The starting design is a nanobody that rests all three binding loops on a bacterial DUF5615 domain-containing protein. The effects described here come from structure prediction, as do the poses, and may not reflect real binding.

Target: MTCREIKLLTDENVARSVVLWLREQGLDVLDVKEMGWFGASDHAILERAYQEGRFVLTHDADFGALAIHQQQPFYGILYLRLKSLRPEHVIRVCERLLQRDMAWEPRSIWVIDETRVRVRRMK

Starting nanobody: QVQLQESGGGLVQAGGSLRLSCAASGNISSGYRMGWYRQAPGKEREFVASINVFGRTKYADSVKGRFTISRDNAKNTVYLQMNSLKPEDTAVYYCAVLALDLDTGTYVADYWGQGTQVTVSS

Modelled complex:
Amino acid sequence: MTCREIKLLTDENVARSVVLWLREQGLDVLDVKEMGWFGASDHAILERAYQEGRFVLTHDADFGALAIHQQQPFYGILYLRLKSLRPEHVIRVCERLLQRDMAWEPRSIWVIDETRVRVRRMK
Amino acid sequence: QVQLQESGGGLVQAGGSLRLSCAASGNISSGYRMGWYRQAPGKEREFVASINVFGRTKYADSVKGRFTISRDNAKNTVYLQMNSLKPEDTAVYYCAVLALDLDTGTYVADYWGQGTQVTVSS
């Protein structure tokens, strides 16, 4: 799967300017704020992303706990564990991520900070 | 790199209240939770409450409804409001910074404070 084929669902805490930047890179991005899903649970967000074949892009580690500990079905998780949530900082991290030549597979959890990318693949 | 300083412990009568504070120094990533554990003499340290940067909380069953965790992001400080205290709440209370363990999918403490004593007299 190429970078342009990856579909995203962004949770409420991902800034709108980050969402717009991702779309400018050619990514298919569904945003919970634009869906009117105010107050939606993490479970509901992860379930919707699973149904649509989307990676959840999030700053919230709780999605990882749902997937791993509670074994909720999911398509993929991009967990941005950053020291700053300022949009320009988040965009810089995302830009570096999009330049990686990695196989994007279903059932994977990607943990990204300012210096590292770690991947856990689920069966 | 992260230092945690608890305050607000002390002696209180049963049915009383205390408010603990934990101030963090250093940069804490957005994905971390901050929270409280406690340890009574001769017992293992047990989870009390945690909160993430977005205000989502978790509580141990033994304190739910009596304790409230909150966060002041401007001060990089978390608080534990403890109401309706019981003698069994007597313990050293530790502030902690919790990270998701990718192997288990559970939160584990990466950093600990030195602890503050809470004593509830009958």

Numbering runs sequentially along each chain, not by an antibody scheme. CDR1 lies along target Arg81 to Leu85, CDR2 meets the acidic Asp42 and Asp60, and CDR3 covers the helix from Ala61 to His69, reaching Arg120. Every replacement is in the nanobody, and each design is compared with its parent, the best design so far.

## Design 1

Q: Leu100 packs against target Ala61, Gly64 and Ala65, while Leu102 touches target Val111 and hydrogen-bonds through its backbone to Arg120. How does a design with leucine 100 to arginine and leucine 102 to isoleucine rank?

A: Far below the parent in predicted binding, with no reliable pose. A long, charged arginine probably suits that small, nonpolar patch poorly, though isoleucine may contribute.

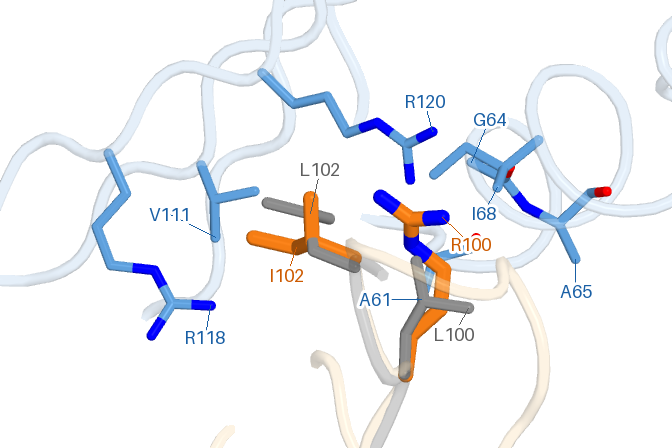
Leucine 100 to arginine and leucine 102 to isoleucine, overlaid on the parent's pose near Ala61 and Val111, with old side chains gray, new ones orange and target residues blue. In every panel, a dashed line is a polar contact in that particular model; the discussion ignores those that don't recur across predictions.

## Design 2

Q: Ser29 rests against target Arg81, and Gly105 skims target Ala65, Ile68 and His69. Do serine 29 to tyrosine and glycine 105 to alanine enhance binding?

A: No, predicted binding falls sharply, and the placement becomes uncertain. CDR3 may need glycine's backbone freedom, but tyrosine could also be responsible.

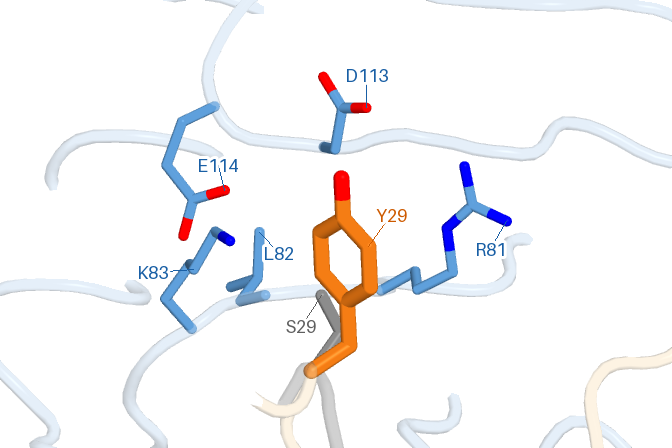
Serine 29 to tyrosine beside target Arg81 and Lys83.

## Design 3

Q: Leu100 and Gly105 face the target helix, where the nanobody's Tyr107 touches Ala61 and hydrogen-bonds to Asp62. Is affinity gained or lost with leucine 100 to isoleucine, glycine 105 to glutamine and tyrosine 107 to arginine?

A: Much predicted affinity is lost, and no clear pose emerges. Together, the replacements plausibly spoil the loop's fit against the helix.

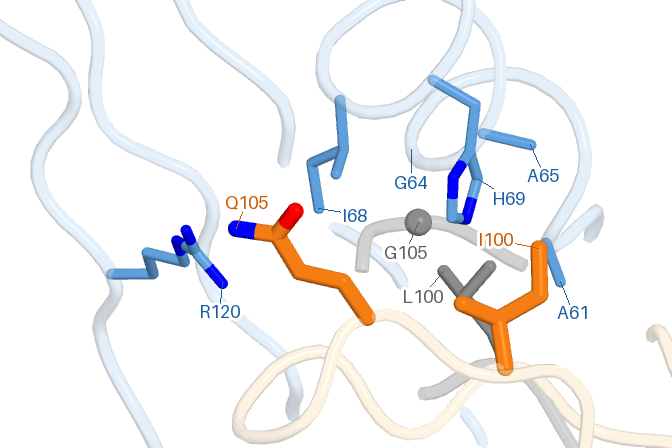
Leucine 100 to isoleucine and glycine 105 to glutamine near target Ala65 and Ile68.

## Design 4

Q: Asn52 grazes target Asp60 and Asp62, and Arg56 forms salt bridges with target Asp42 and Asp60. What happens with asparagine 52 to histidine and arginine 56 to histidine?

A: Binding is expected to deteriorate, and the pose is unresolved. Histidine is shorter than arginine and mostly uncharged, so it probably cannot sustain those bridges.

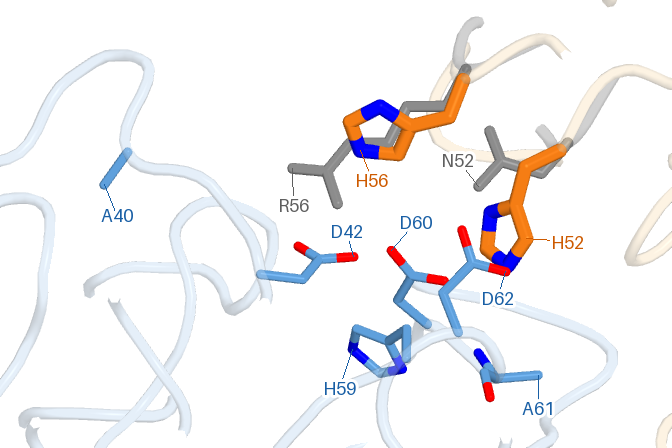
Asparagine 52 and arginine 56 to histidine, overlaid on the parent's pose near target Asp42, Asp60 and Asp62.

## Design 5

Q: Ser30 hydrogen-bonds to the backbone of target Leu82 and touches Leu85, while Thr104 brushes target Ile68 and His69. Do serine 30 to aspartate and threonine 104 to valine affect binding at all?

A: Yes, they greatly weaken predicted binding, leaving no dependable pose. One possible reason is that aspartate cannot donate a hydrogen bond as serine's hydroxyl can.

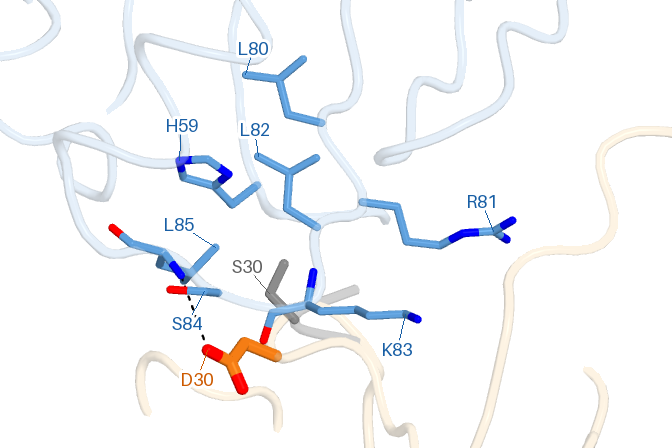
Serine 30 to aspartate near target Leu82 and Leu85.

## Design 6

Q: Ser29 touches target Arg81, and Asp103's backbone bonds to target Arg120. Where do serine 29 to phenylalanine and aspartate 103 to glutamate place the design?

A: Above the parent in predicted binding, so both carry forward. Phe29 only grazes target Lys83, and Glu103 keeps the backbone bond. Nanobody Ser30 leaves target Leu82 and Leu85 for Lys83's backbone, while nanobody Ile28 and Leu98 reach target Lys83 and Arg81, respectively. These exchanges do not clearly explain the gain.

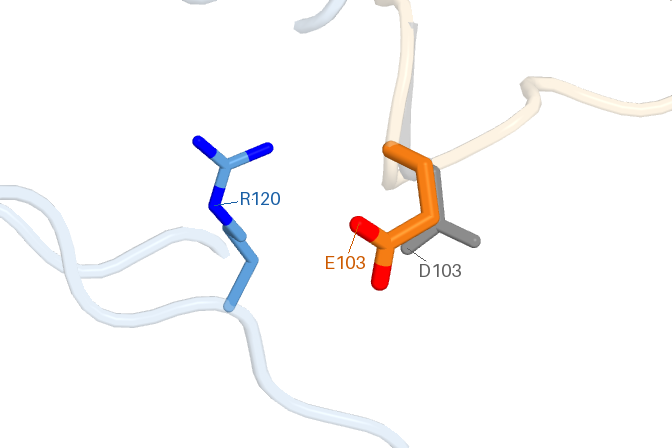
Aspartate 103 to glutamate beside target Arg120.

## Design 7

Q: Ala99 scarcely reaches target Arg81, and Leu102 lies against target Val111 and Arg120. Do alanine 99 to arginine and leucine 102 to tyrosine enhance binding?

A: No, modelled binding is much weaker, without a settled pose. The new arginine may repel Arg81, or tyrosine's hydroxyl may be costly to bury.

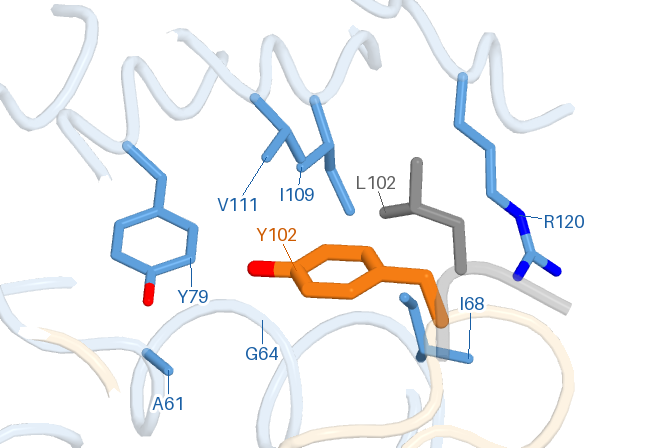
Leucine 102 to tyrosine near target Ile68, Tyr79 and Val111.

## Design 8

Q: Tyr32 leans on target Arg81, Leu102 on target Val111 and Arg120, and Thr106 on target His69. Is affinity gained or lost with tyrosine 32 to aspartate, leucine 102 to phenylalanine and threonine 106 to glutamate?

A: Predicted affinity rises greatly, making this the parent. Asp32 forms a salt bridge with Arg81, and Glu106 hydrogen-bonds to His69. Phe102 nestles among target Ile68, Tyr79, Ile109 and Val111, keeping its backbone bond to Arg120. The pose shifts, bringing nanobody Phe29 against target Arg81 and Leu82. Charge pairing and fuller hydrophobic packing probably help, though their shares cannot be separated.

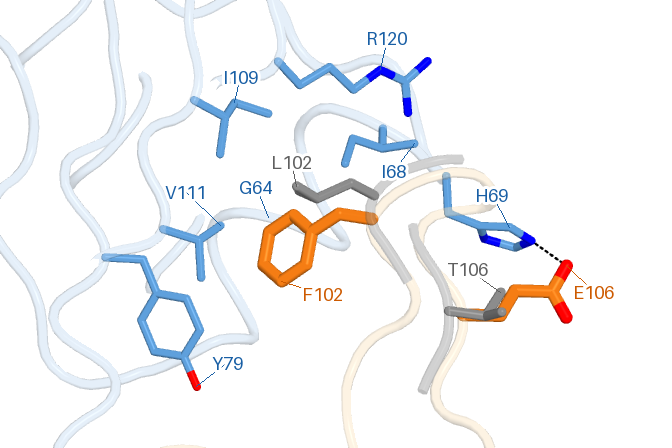
Leucine 102 to phenylalanine and threonine 106 to glutamate near target Ile68, His69, Tyr79 and Val111.

## Design 9

Q: Ile28 skims target Leu82 and Lys83, Asp32 pairs with target Arg81, and Leu100 covers the helix. What follows from isoleucine 28 to threonine, aspartate 32 to asparagine and leucine 100 to phenylalanine?

A: Computed binding deteriorates badly, with no trustworthy pose. Asparagine lacks the charge for a salt bridge, and phenylalanine may crowd the helix.

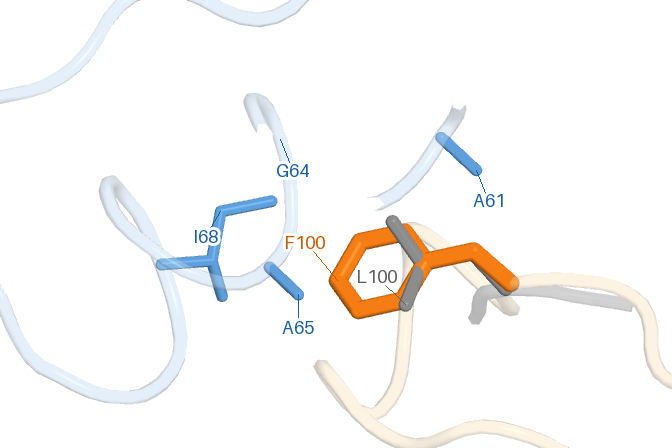
Leucine 100 to phenylalanine beside target Ala61, Gly64 and Ala65.

## Design 10

Q: Asp32 pairs with target Arg81, Phe102 fills the hydrophobic pocket, and Tyr107 bonds to target Asp62. Do aspartate 32 to lysine, phenylalanine 102 to proline and tyrosine 107 to arginine make any difference?

A: Yes, predicted binding weakens severely, and the placement is unclear. Lysine probably repels Arg81, while proline lacks both the aromatic ring and a backbone hydrogen to donate.

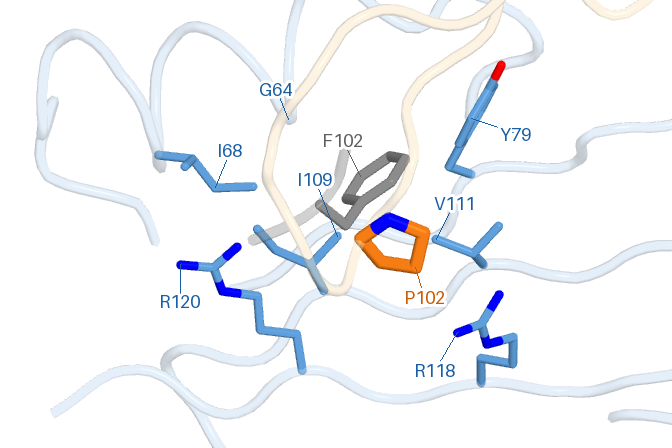
Phenylalanine 102 to proline near target Tyr79, Val111 and Arg120.

## Design 11

Q: In this parent, Ser30 bonds to the target backbone at Leu80 and Leu82. Phe54 contacts target Asn13, His59 and Leu85, and Gly105 skims the helix. How do serine 30 to phenylalanine, phenylalanine 54 to tyrosine and glycine 105 to aspartate rank together?

A: Far below the parent in predicted binding. The nanobody sits differently, with Phe30 grazing target Arg120 and Arg121, Tyr54 meeting target Ala103 and Glu105, and Asp105 pairing with target Arg100. The original site perhaps cannot accommodate the added bulk.

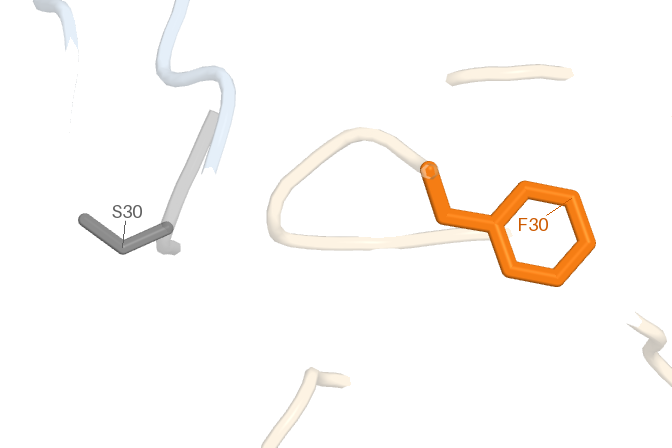
Serine 30 to phenylalanine, with the parent overlaid on this design's pose.

## Design 12

Q: Phe29 lies along target Arg81 to Lys83, and Tyr107 engages target Ala61 and Asp62. Do phenylalanine 29 to asparagine and tyrosine 107 to leucine raise or lower affinity?

A: They lower predicted affinity steeply. Asn29 hydrogen-bonds to Lys83, but Leu107 hardly reaches the helix. Nanobody Leu100 loses target Ala61, and Phe102 slips from target Ile68 and Tyr79 toward Arg118 to Arg120. This suggests that Tyr107 helps position CDR3.

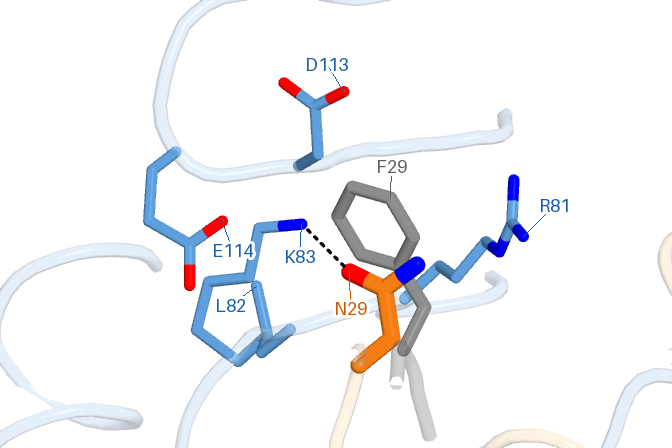
Phenylalanine 29 to asparagine beside target Arg81 and Lys83.

## Design 13

Q: Leu100 covers target Ala61, Gly64 and Ala65, while Thr104 brushes target Ile68, His69 and Arg120. What happens with leucine 100 to serine and threonine 104 to serine?

A: Binding is expected to fall substantially, with no definite pose. Serine is probably too small and polar to replace leucine's packing.

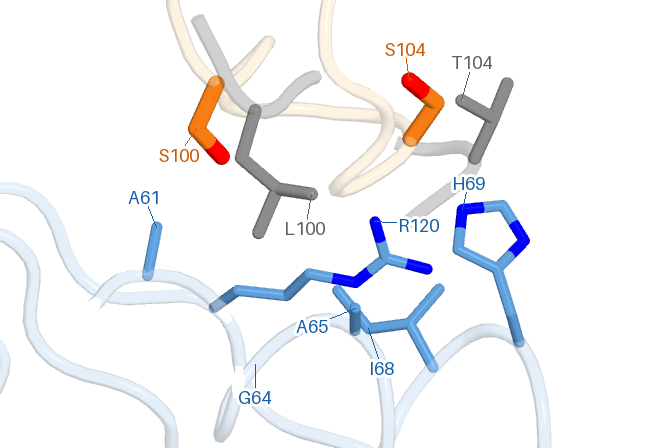
Leucine 100 and threonine 104 to serine near target Ala61, Ala65 and His69.

## Design 14

Q: Arg56 bridges to target Glu12, Asp42 and Asp60, and Glu106 bonds to target His69. Do arginine 56 to lysine and glutamate 106 to leucine change anything?

A: Yes, they strengthen predicted binding, and both are kept. Lys56 pairs with target Asp42, Asp60 and Asp62, while Leu106 rests on His69 without a hydrogen bond. Lysine may fit the acidic cluster better, or removing glutamate's charge may help.

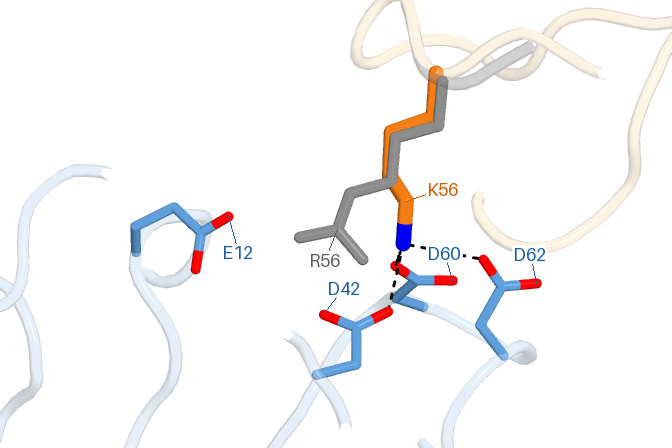
Arginine 56 to lysine among target Glu12, Asp42, Asp60 and Asp62.

## Design 15

Q: Leu100 sits on the target helix, while Thr104 and Gly105 graze its Ile68 and His69. Where do leucine 100 to arginine, threonine 104 to valine and glycine 105 to valine place the design?

A: Far below the parent in computed binding, with no credible pose. Charge on the nonpolar patch and a stiffer loop are plausible causes.

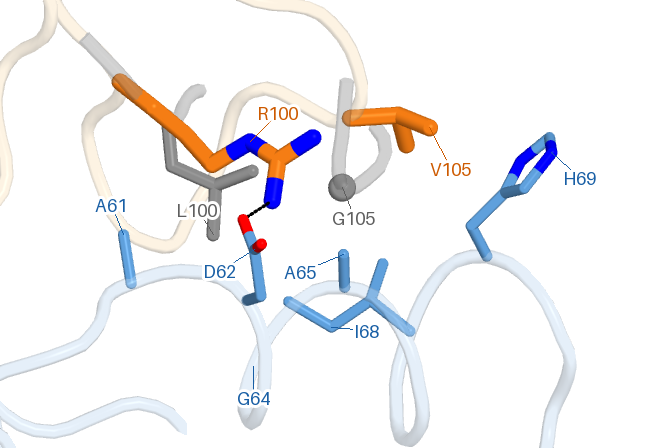
Leucine 100 to arginine and glycine 105 to valine near target Ala61, Ala65 and His69.

## What the target wants

Design 14 is the best overall, with far better predicted binding than the start. It combines Phe29, Asp32, Lys56, Phe102, Glu103 and Leu106.

Final nanobody: QVQLQESGGGLVQAGGSLRLSCAASGNIFSGDRMGWYRQAPGKEREFVASINVFGKTKYADSVKGRFTISRDNAKNTVYLQMNSLKPEDTAVYYCAVLALDFETGLYVADYWGQGTQVTVSS

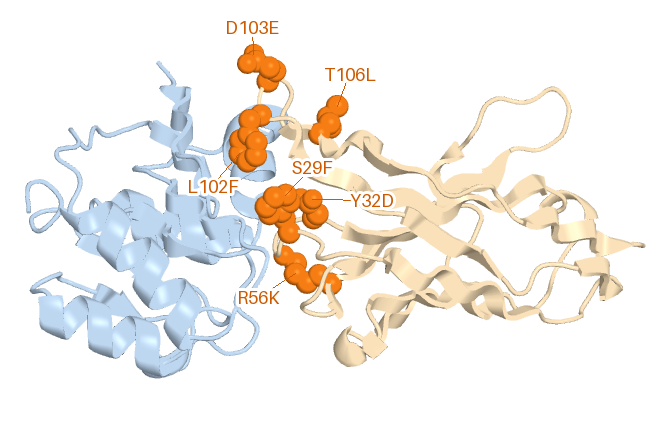
The final complex, with the target pale blue, the nanobody pale orange and side chains that differ from the start as orange spheres.

Because the replacements come in groups, each position's role is an inference. The predictions favor complementary charges: an acid at nanobody position 32 for target Arg81, and basic residues at 33, 56 and 58 for the target's aspartate cluster. They favor leucine at 100 against the helix and phenylalanine at 102 in the hydrophobic pocket, with Phe29, Phe54 and Leu106 adding packing. The nanobody's Ser30 and Tyr107 supply hydrogen bonds, and its backbone at 102 and 103 holds target Arg120.

The predictions disfavor designs that replace Leu100, Ser30 or Tyr107, enlarge Gly105, or give up the negative charge at 32 or the positive charge at 56.